Nanobody design against a DUF1353 domain-containing protein

The target was a DUF1353 domain-containing protein.

Target sequence: MTIVGSFDNDVGIIYDEALSKAKDKDLWHTDDTFTFFIGEVIDQKYVTVPKGFITDGATVPRLLWGIFPPWGVYGQAAVMHDYLCTTLALTRNGDNPVLRISQDEVDLIFEKAMKVLGTPWWKRKIMYWAVHLYHSL

Starting nanobody, numbered sequentially rather than by an antibody scheme: QVQLQESGGGLVQAGGSLRLSCAASGSLSGSNTMTWYRQAPGKQREWVATMFSNGRKEYASSVEGRFTLSRDNAKNTVYLQMNSLKPEDTAVYYCNLLWEGYHYWGQGTQVTVSS

Computed backbone of the complex, before any changes:
Amino acid sequence: MTIVGSFDNDVGIIYDEALSKAKDKDLWHTDDTFTFFIGEVIDQKYVTVPKGFITDGATVPRLLWGIFPPWGVYGQAAVMHDYLCTTLALTRNGDNPVLRISQDEVDLIFEKAMKVLGTPWWKRKIMYWAVHLYHSL
Amino acid sequence: QVQLQESGGGLVQAGGSLRLSCAASGSLSGSNTMTWYRQAPGKQREWVATMFSNGRKEYASSVEGRFTLSRDNAKNTVYLQMNSLKPEDTAVYYCNLLWEGYHYWGQGTQVTVSS
Repeated sequence: MTIVGSFDNDVGIIYDEALSKAKDKDLWHTDDTFTFFIGEVIDQKYVTVPKGFITDGATVPRLLWGIFPPWGVYGQAAVMHDYLCTTLALTRNGDNPVLRISQDEVDLIFEKAMKVLGTPWWKRKIMYWAVHLYHSL
Repeated sequence: QVQLQESGGGLVQAGGSLRLSCAASGSLSGSNTMTWYRQAPGKQREWVATMFSNGRKEYASSVEGRFTLSRDNAKNTVYLQMNSLKPEDTAVYYCNLLWEGYHYWGQGTQVTVSS
């Protein structure tokens, strides 16, 4: 049995009223740090999103917000995806070296994280296709 | 900066037990993850066990059933109880803290298991 992945922590994604007003757009921040391990923990391959990471929910295209709210069951995965899109890197073996990854790999990790969070298969495929097509164009 | 201090290493006969401690200095707010690694001479560093912030514990298959993690949050200390020790467990054991996106390392404590 292959383990898809796991999160080390559940976090809140908190609307940031002050920053949203200052920037004139909706912004959220994470209320704690979390790590997503890809595969089994023994593989020691993961991404850590820090507390206070600011995101605008761009992983979910605004056109789809009527069907897929930006922070549905997949919210933590979407935050992780936003972060990975900026870093394009993973951590291995407790070091702070940068394992470079492609945008395609980031999008695949997103789908894995949504699966771990219990996101229905049809939502995962639509969300993956949306982000993948966006990055391909 | 957070500093880590490992303790509890030593020399023990095969079948014996040791309890390692990893104490973090300072005040840790928010989630943290404490991981034990070990490195034998001439070998690459090996993952041993991880204590997640939510209390979940994961162990390498080579130590599962013999090693047990526990935590004292008041002291910011994670413990590794090592039972039924084998000569292949001989290594320098390192504590690693993942906190606020950074990894912090202790200096290590030597564990030697004689046959």

All structures and binding outcomes here were predicted by computation, and none was measured.

Trial 1 introduced G30I/S31N/F52H and scored below the starting design, which remained the template. In that template, Ser31 in CDR1 hydrogen-bonded to the target's Asn9 and Asp32, and Gly30 only grazed Asp32. Phe52 in CDR2 packed against the target's Asp8, Phe37 and Val41. The variant could not be placed on the target reliably, so its contacts were unknown and no single mutation could be blamed.

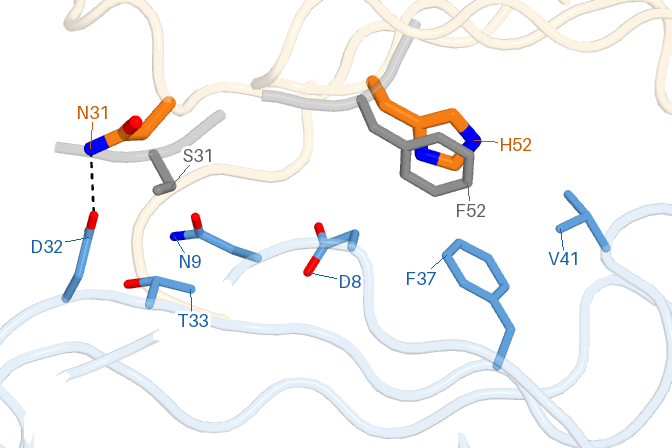
F52H and S31N near target Asp8, Asn9, Asp32, Phe37 and Val41, with old side chains in gray, new ones in orange and target residues in blue. Each close-up shows one of several predicted models, with close polar atoms joined by dashes; the discussion ignores those that don't recur across predictions.

Trial 2, F52Y/N54D/G101L, also gave weaker predicted binding and was dropped. Asn54 in CDR2 had lightly touched the target's Asp8, and Gly101 in CDR3 had skimmed the target's Thr33 and Thr48. An aspartate beside Asp8 might be repelled, and tyrosine would add a hydroxyl to the ring that packed on Phe37 and Val41. With no dependable model of the complex, neither idea could be checked.

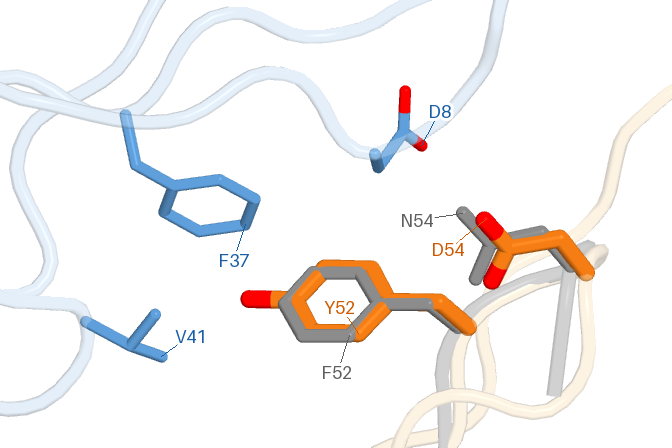
F52Y and N54D, laid onto the earlier design's pose, with target Asp8, Phe37 and Val41.

In trial 3, S31G/T33L/R56P scored below the template. These mutations removed side chains that had made hydrogen bonds: Ser31 to the target's Asn9 and Asp32, the binder's Thr33 to Asp8, and Arg56 to the backbone of Phe7. Losing them together plausibly loosened the hold of CDR1 and CDR2, although the variant's position on the target was too uncertain to show this.

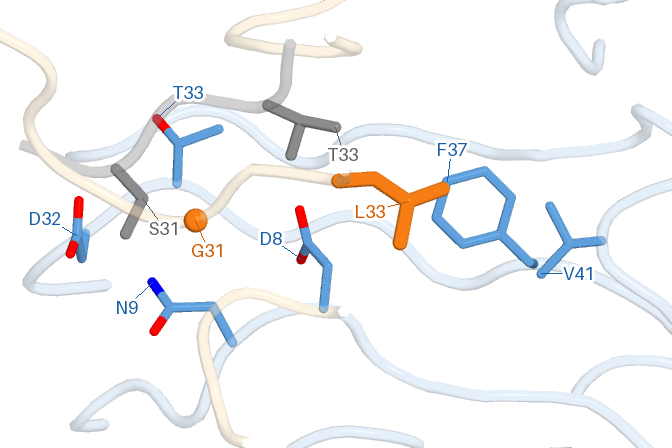
S31G and T33L with target Asp8, Asn9, Asp32, Thr33, Phe37 and Val41.

Trial 4 tested G30R alone, and predicted binding was weaker. Gly30 had made only a glancing contact with the target's Asp32. Arginine might seem a natural partner for that acid, but no reliable binding pose emerged. As the earlier variant carrying Ile30 had also fared poorly, the loop may need glycine's small size or flexibility here.

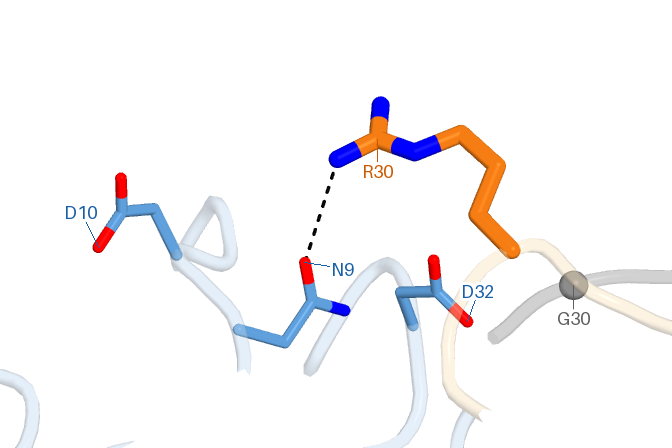
G30R beside target Asn9, Asp10 and Asp32.

Trial 5, L98I, scored above the template and replaced it. Leu98 in CDR3 had packed on the target's Thr48, whereas isoleucine only brushed Thr35, Tyr46 and Thr48. Nearby, the binder's Glu100 gained a salt bridge and packing with the target's Lys51, and Gly101 gained a backbone hydrogen bond to the target's Thr33. The binder's His103 lost its hydrogen bond and packing with Tyr46. The contacts of Ile98 itself did not explain the gain, which may have come from a small resettling of the loop.

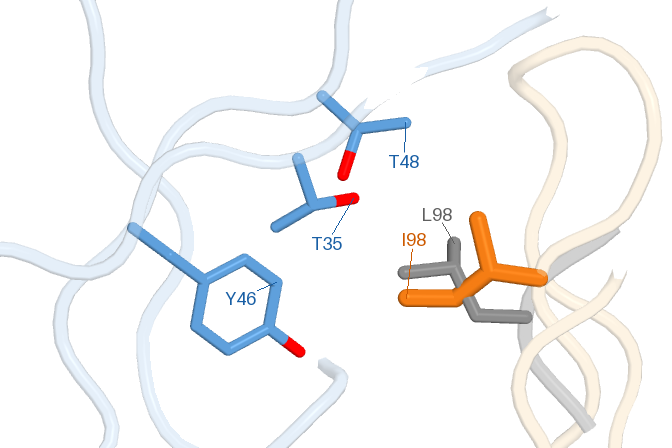
L98I with target Thr35, Tyr46 and Thr48.

With E58F in trial 6, predicted binding was stronger, and this variant became the template. Both the old glutamate and the new phenylalanine in CDR2 packed on the target's Val41, but an aromatic ring probably suited that nonpolar side chain better than a carboxylate did. The binder's Thr50 also gained packing on Val41 and a hydrogen bond to Gln44. Ser31 picked up packing on the target's Asn9, while Glu100 lost its packing on Lys51.

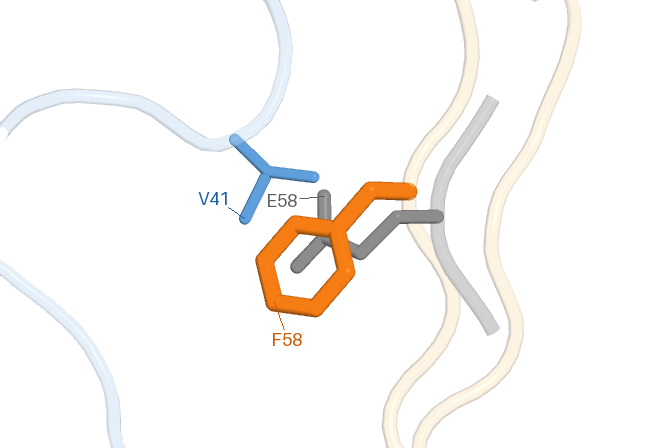
E58F beside target Val41.

Trial 7 combined S53K/W99H/H103N and scored above the template, so all three mutations were carried forward. Ser53 in CDR2 had hardly reached the target's Asp8 and Asn9. Lysine packed on both and formed a salt bridge with Asp32, bringing a positive charge to an acidic patch. In CDR3, Trp99 had grazed the target's Thr33, and histidine made no lasting contact. His103, by then back in contact with the target's Tyr46, gave way to an asparagine that kept the hydrogen bond to Tyr46 and the packing on Gly94, but not the packing on Tyr46.

Elsewhere, the binder's Thr33 gained packing on the target's Phe37, and Asn54 on Asp8. Ser31 lost its contacts with Asn9 and its backbone hydrogen bond with Asp32. The salt bridge was an appealing explanation for the gain, but the three mutations were not tested separately.

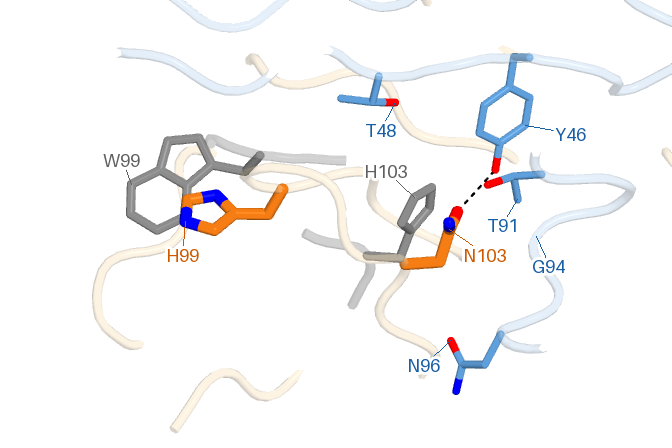
H103N and W99H with target Tyr46, Thr48, Thr91, Gly94 and Asn96.

Trial 8 made N54P, which weakened predicted binding and was not kept. Asn54 had packed on the target's Asp8 and hydrogen-bonded to its backbone through both side chain and main chain. Proline, which has neither a backbone NH nor a polar side chain, only brushed Asp8. The binder's Phe52 also lost packing on Phe7 and Val41, and Lys53 on Asp8, suggesting that CDR2 had shifted. Ser31 regained some contact with the target's Asn9 and Asp32, apparently too little to compensate.

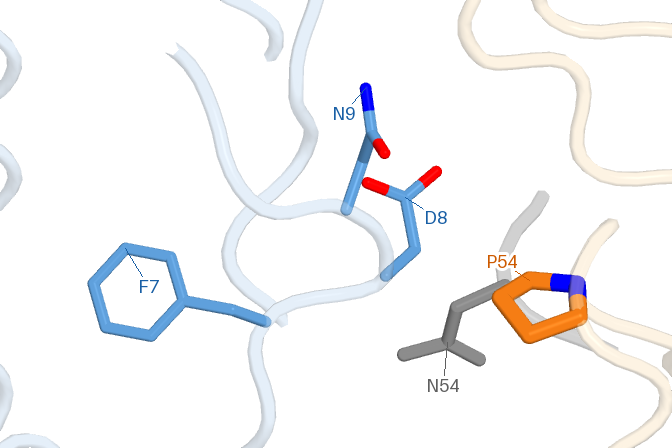
N54P with target Phe7, Asp8 and Asn9.

F52N, in trial 9, scored far below the template. Phe52 had lain against the target's Ser6, Phe7, Asp8, Phe37 and Val41, and the smaller, polar asparagine retained only Asp8. The binder's Thr33 lost its packing on Phe37, and the framework residue Trp47 lost its packing on Val41. The phenyl ring therefore seemed both to fill a largely nonpolar site and to keep its neighbours seated.

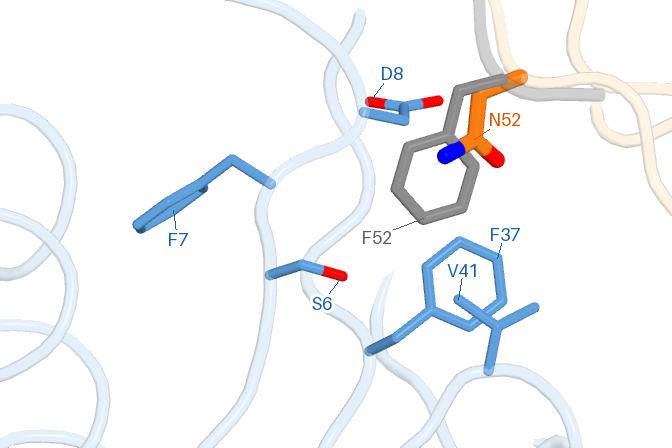
F52N with target Ser6, Phe7, Asp8, Phe37 and Val41.

Trial 10, R56N, left predicted binding about the same, and the template was retained. The early hydrogen bond from Arg56 to the target's Phe7 backbone had already gone, leaving only a light touch on Ser6. Asparagine made no persistent contact, so this CDR2 side chain appeared to contribute little by this stage.

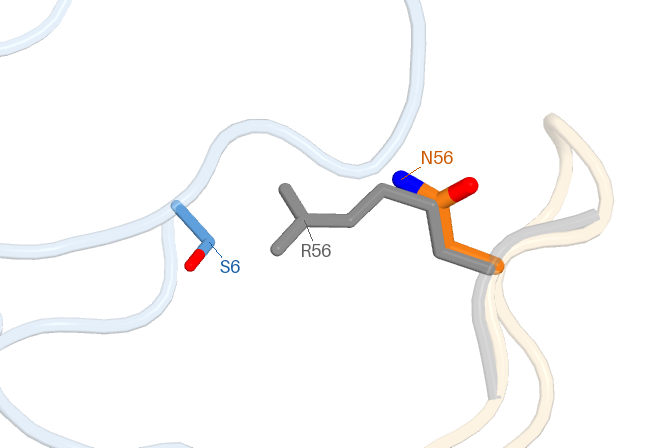
R56N near target Ser6.

In trial 11, F52R made predicted binding much weaker. Arginine hydrogen-bonded to the target's Ser6 and packed on Asp8 and Phe37, but lacked phenylalanine's contacts with Phe7 and Val41. The binder's Thr33 again lost Phe37, and Thr50 lost both its packing on Val41 and its hydrogen bond to Gln44. A long, charged side chain seemed a poor substitute for the ring, even with a new hydrogen bond and an acid nearby.

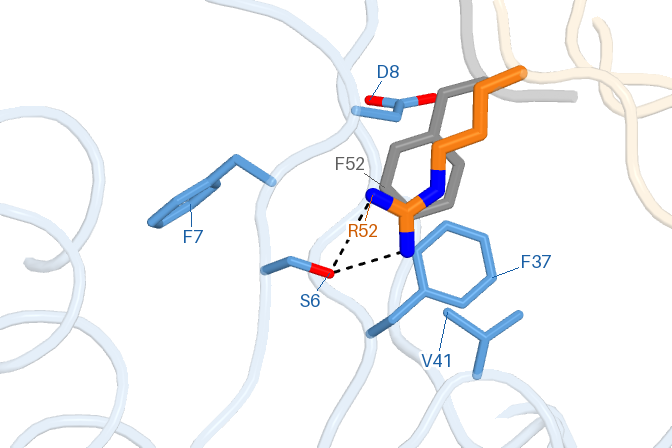
F52R with target Ser6, Phe7, Asp8, Phe37 and Val41.

Trial 12 tried N32H, which scored about level with the template and was not adopted. Neither asparagine nor histidine at this CDR1 position made a consistent contact with the target, which fitted the lack of effect.

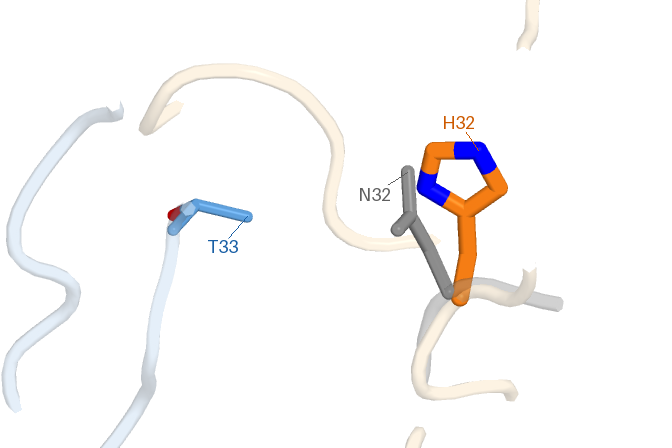
N32H near target Thr33.

Predicted binding was essentially unchanged by F58Y in trial 13, and Phe58 stayed. Tyrosine packed on the target's Val41 just as phenylalanine had. The shared ring was probably what mattered, with the added hydroxyl tolerated but finding no partner.

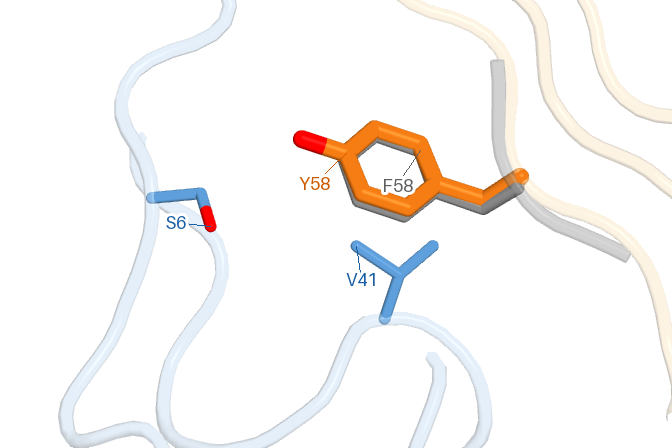
F58Y with target Ser6 and Val41.

Trial 14, G101R, scored neither clearly above nor below the template, which was kept. Gly101 had skimmed the target's Thr48, and arginine made only faint contacts with Thr48 and Tyr83. This part of CDR3 seemed to have room for a large side chain but little to offer an arginine.

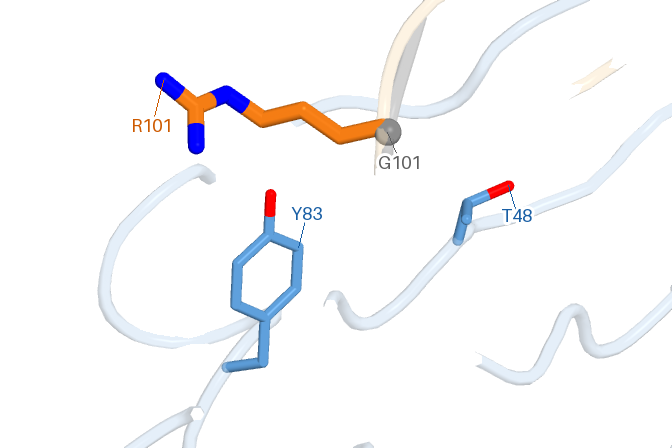
G101R with target Thr48 and Tyr83.

Trial 15 brought together F52H/N96S/G101L and scored far below the template. His52 packed on the target's Asp8 and Phe37 but lost Ser6, Phe7 and Val41. In CDR3, Ser96 gave up asparagine's light contacts with the target's Tyr46 and Gly94. Leu101 packed on Thr48 and Pro50, while the binder's Ile98 lost its packing on Thr48. Lys53 gained a hydrogen bond to the backbone of the target's Thr33. Given the single mutations at position 52, losing the phenyl ring was the likeliest cause, though this trial did not isolate it.

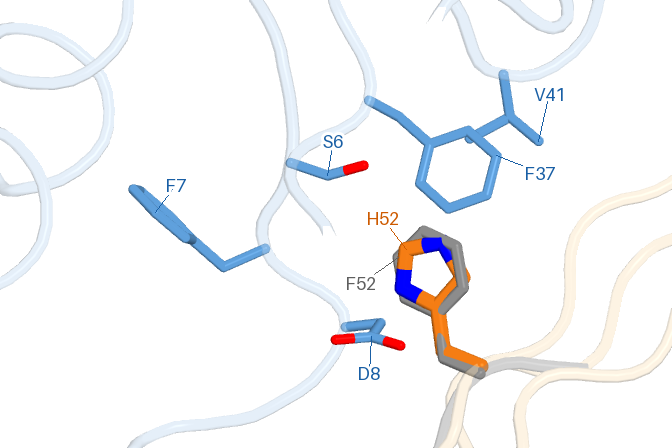
F52H with target Ser6, Phe7, Asp8, Phe37 and Val41.

For N54F in trial 16, predicted binding was weaker than the template's. Phenylalanine lost asparagine's hydrogen bonds and packing with the target's Asp8 and merely grazed Asn9. The neighbouring Lys53 lost its packing on both of those residues. Together with the proline result, this suggested that position 54 was best served by a compact amide able to bond to the target's backbone.

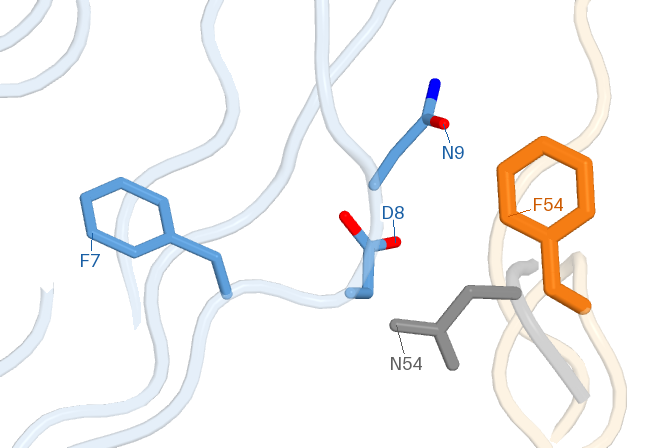
N54F with target Phe7, Asp8 and Asn9.

Trial 17, the reversion I98L, scored on a par with the template, so isoleucine stayed. Ile98 by then packed on the target's Tyr46 and Thr48, and leucine packed on Thr35 and Tyr46 instead. Either aliphatic side chain appeared to fit these strand residues, and the advantage of isoleucine in trial 5 may have depended on the earlier sequence background.

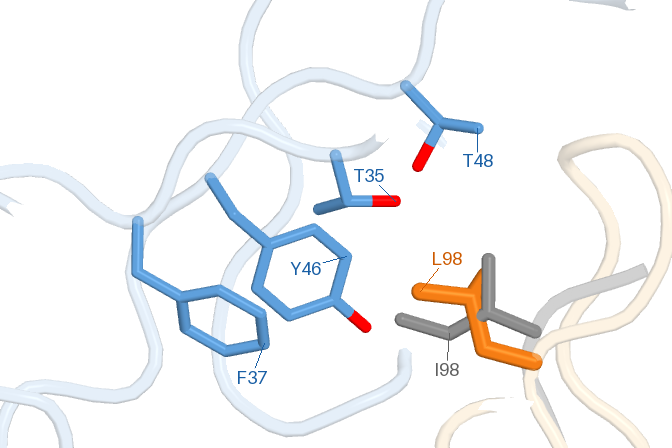
I98L with target Thr35, Phe37, Tyr46 and Thr48.

Trial 18 introduced N54G/F58T/N103H, and predicted binding fell sharply. The mutations removed the amide that bonded to the target's Asp8 and the ring on Val41, and replaced the asparagine that contacted Tyr46 and Gly94. No trustworthy pose was found. Because histidine at 103 had made similar contacts in earlier templates, the two CDR2 mutations were the more likely cause, but their effects could not be separated.

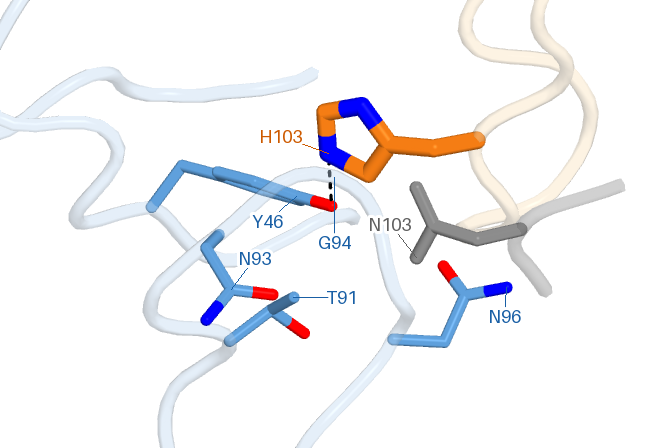
N103H with target Tyr46, Thr91, Asn93, Gly94 and Asn96.

The best design overall was the template from trial 7, carrying S53K/E58F/L98I/W99H/H103N. It scored far above the starting nanobody, and its interface was modelled with confidence.

Final sequence: QVQLQESGGGLVQAGGSLRLSCAASGSLSGSNTMTWYRQAPGKQREWVATMFKNGRKFYASSVEGRFTLSRDNAKNTVYLQMNSLKPEDTAVYYCNLIHEGYNYWGQGTQVTVSS

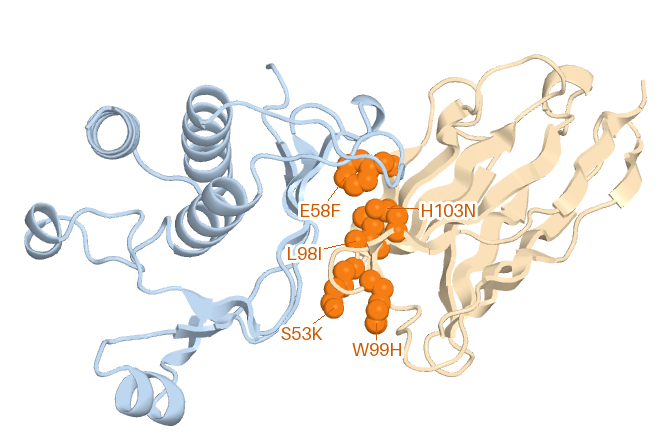
The whole final complex, with the target in pale blue, the binder in pale orange and the side chains that differ from the start as orange spheres.

The predictions favored a binder with a nonpolar core centred on the target's Phe37 and Val41. Phenylalanine at position 52 was its best-supported feature, since every variant that replaced it scored lower. Phenylalanine or tyrosine at 58 covered Val41 alongside Trp47 and Thr50. Next to that core, the target's Asp8, Asn9 and Asp32 favored polar partners: Asn54 bonded to the Asp8 backbone, the binder's Thr33 hydrogen-bonded to Asp8, and Lys53 paired with Asp32, although the lysine's own contribution was untested.

In CDR3, the models favored isoleucine or leucine at 98 against the target's Tyr46, and retained a hydrogen-bonding residue at 103. The framework also carried part of the interface, though it was never mutated. Tyr37 bonded to the target's Gln44 and Gly94, Arg45 bonded to the Asn93 backbone and formed a salt bridge with Asp95, and Trp105 bonded to and packed on Gly94.

Binder positions 32, 56 and 101 each tolerated a single substitution without a predicted gain. The predictions argued against polar or charged replacements for Phe52, proline or a bulky ring at 54, glutamate at 58 and, at least in the starting design, a large side chain in place of Gly30.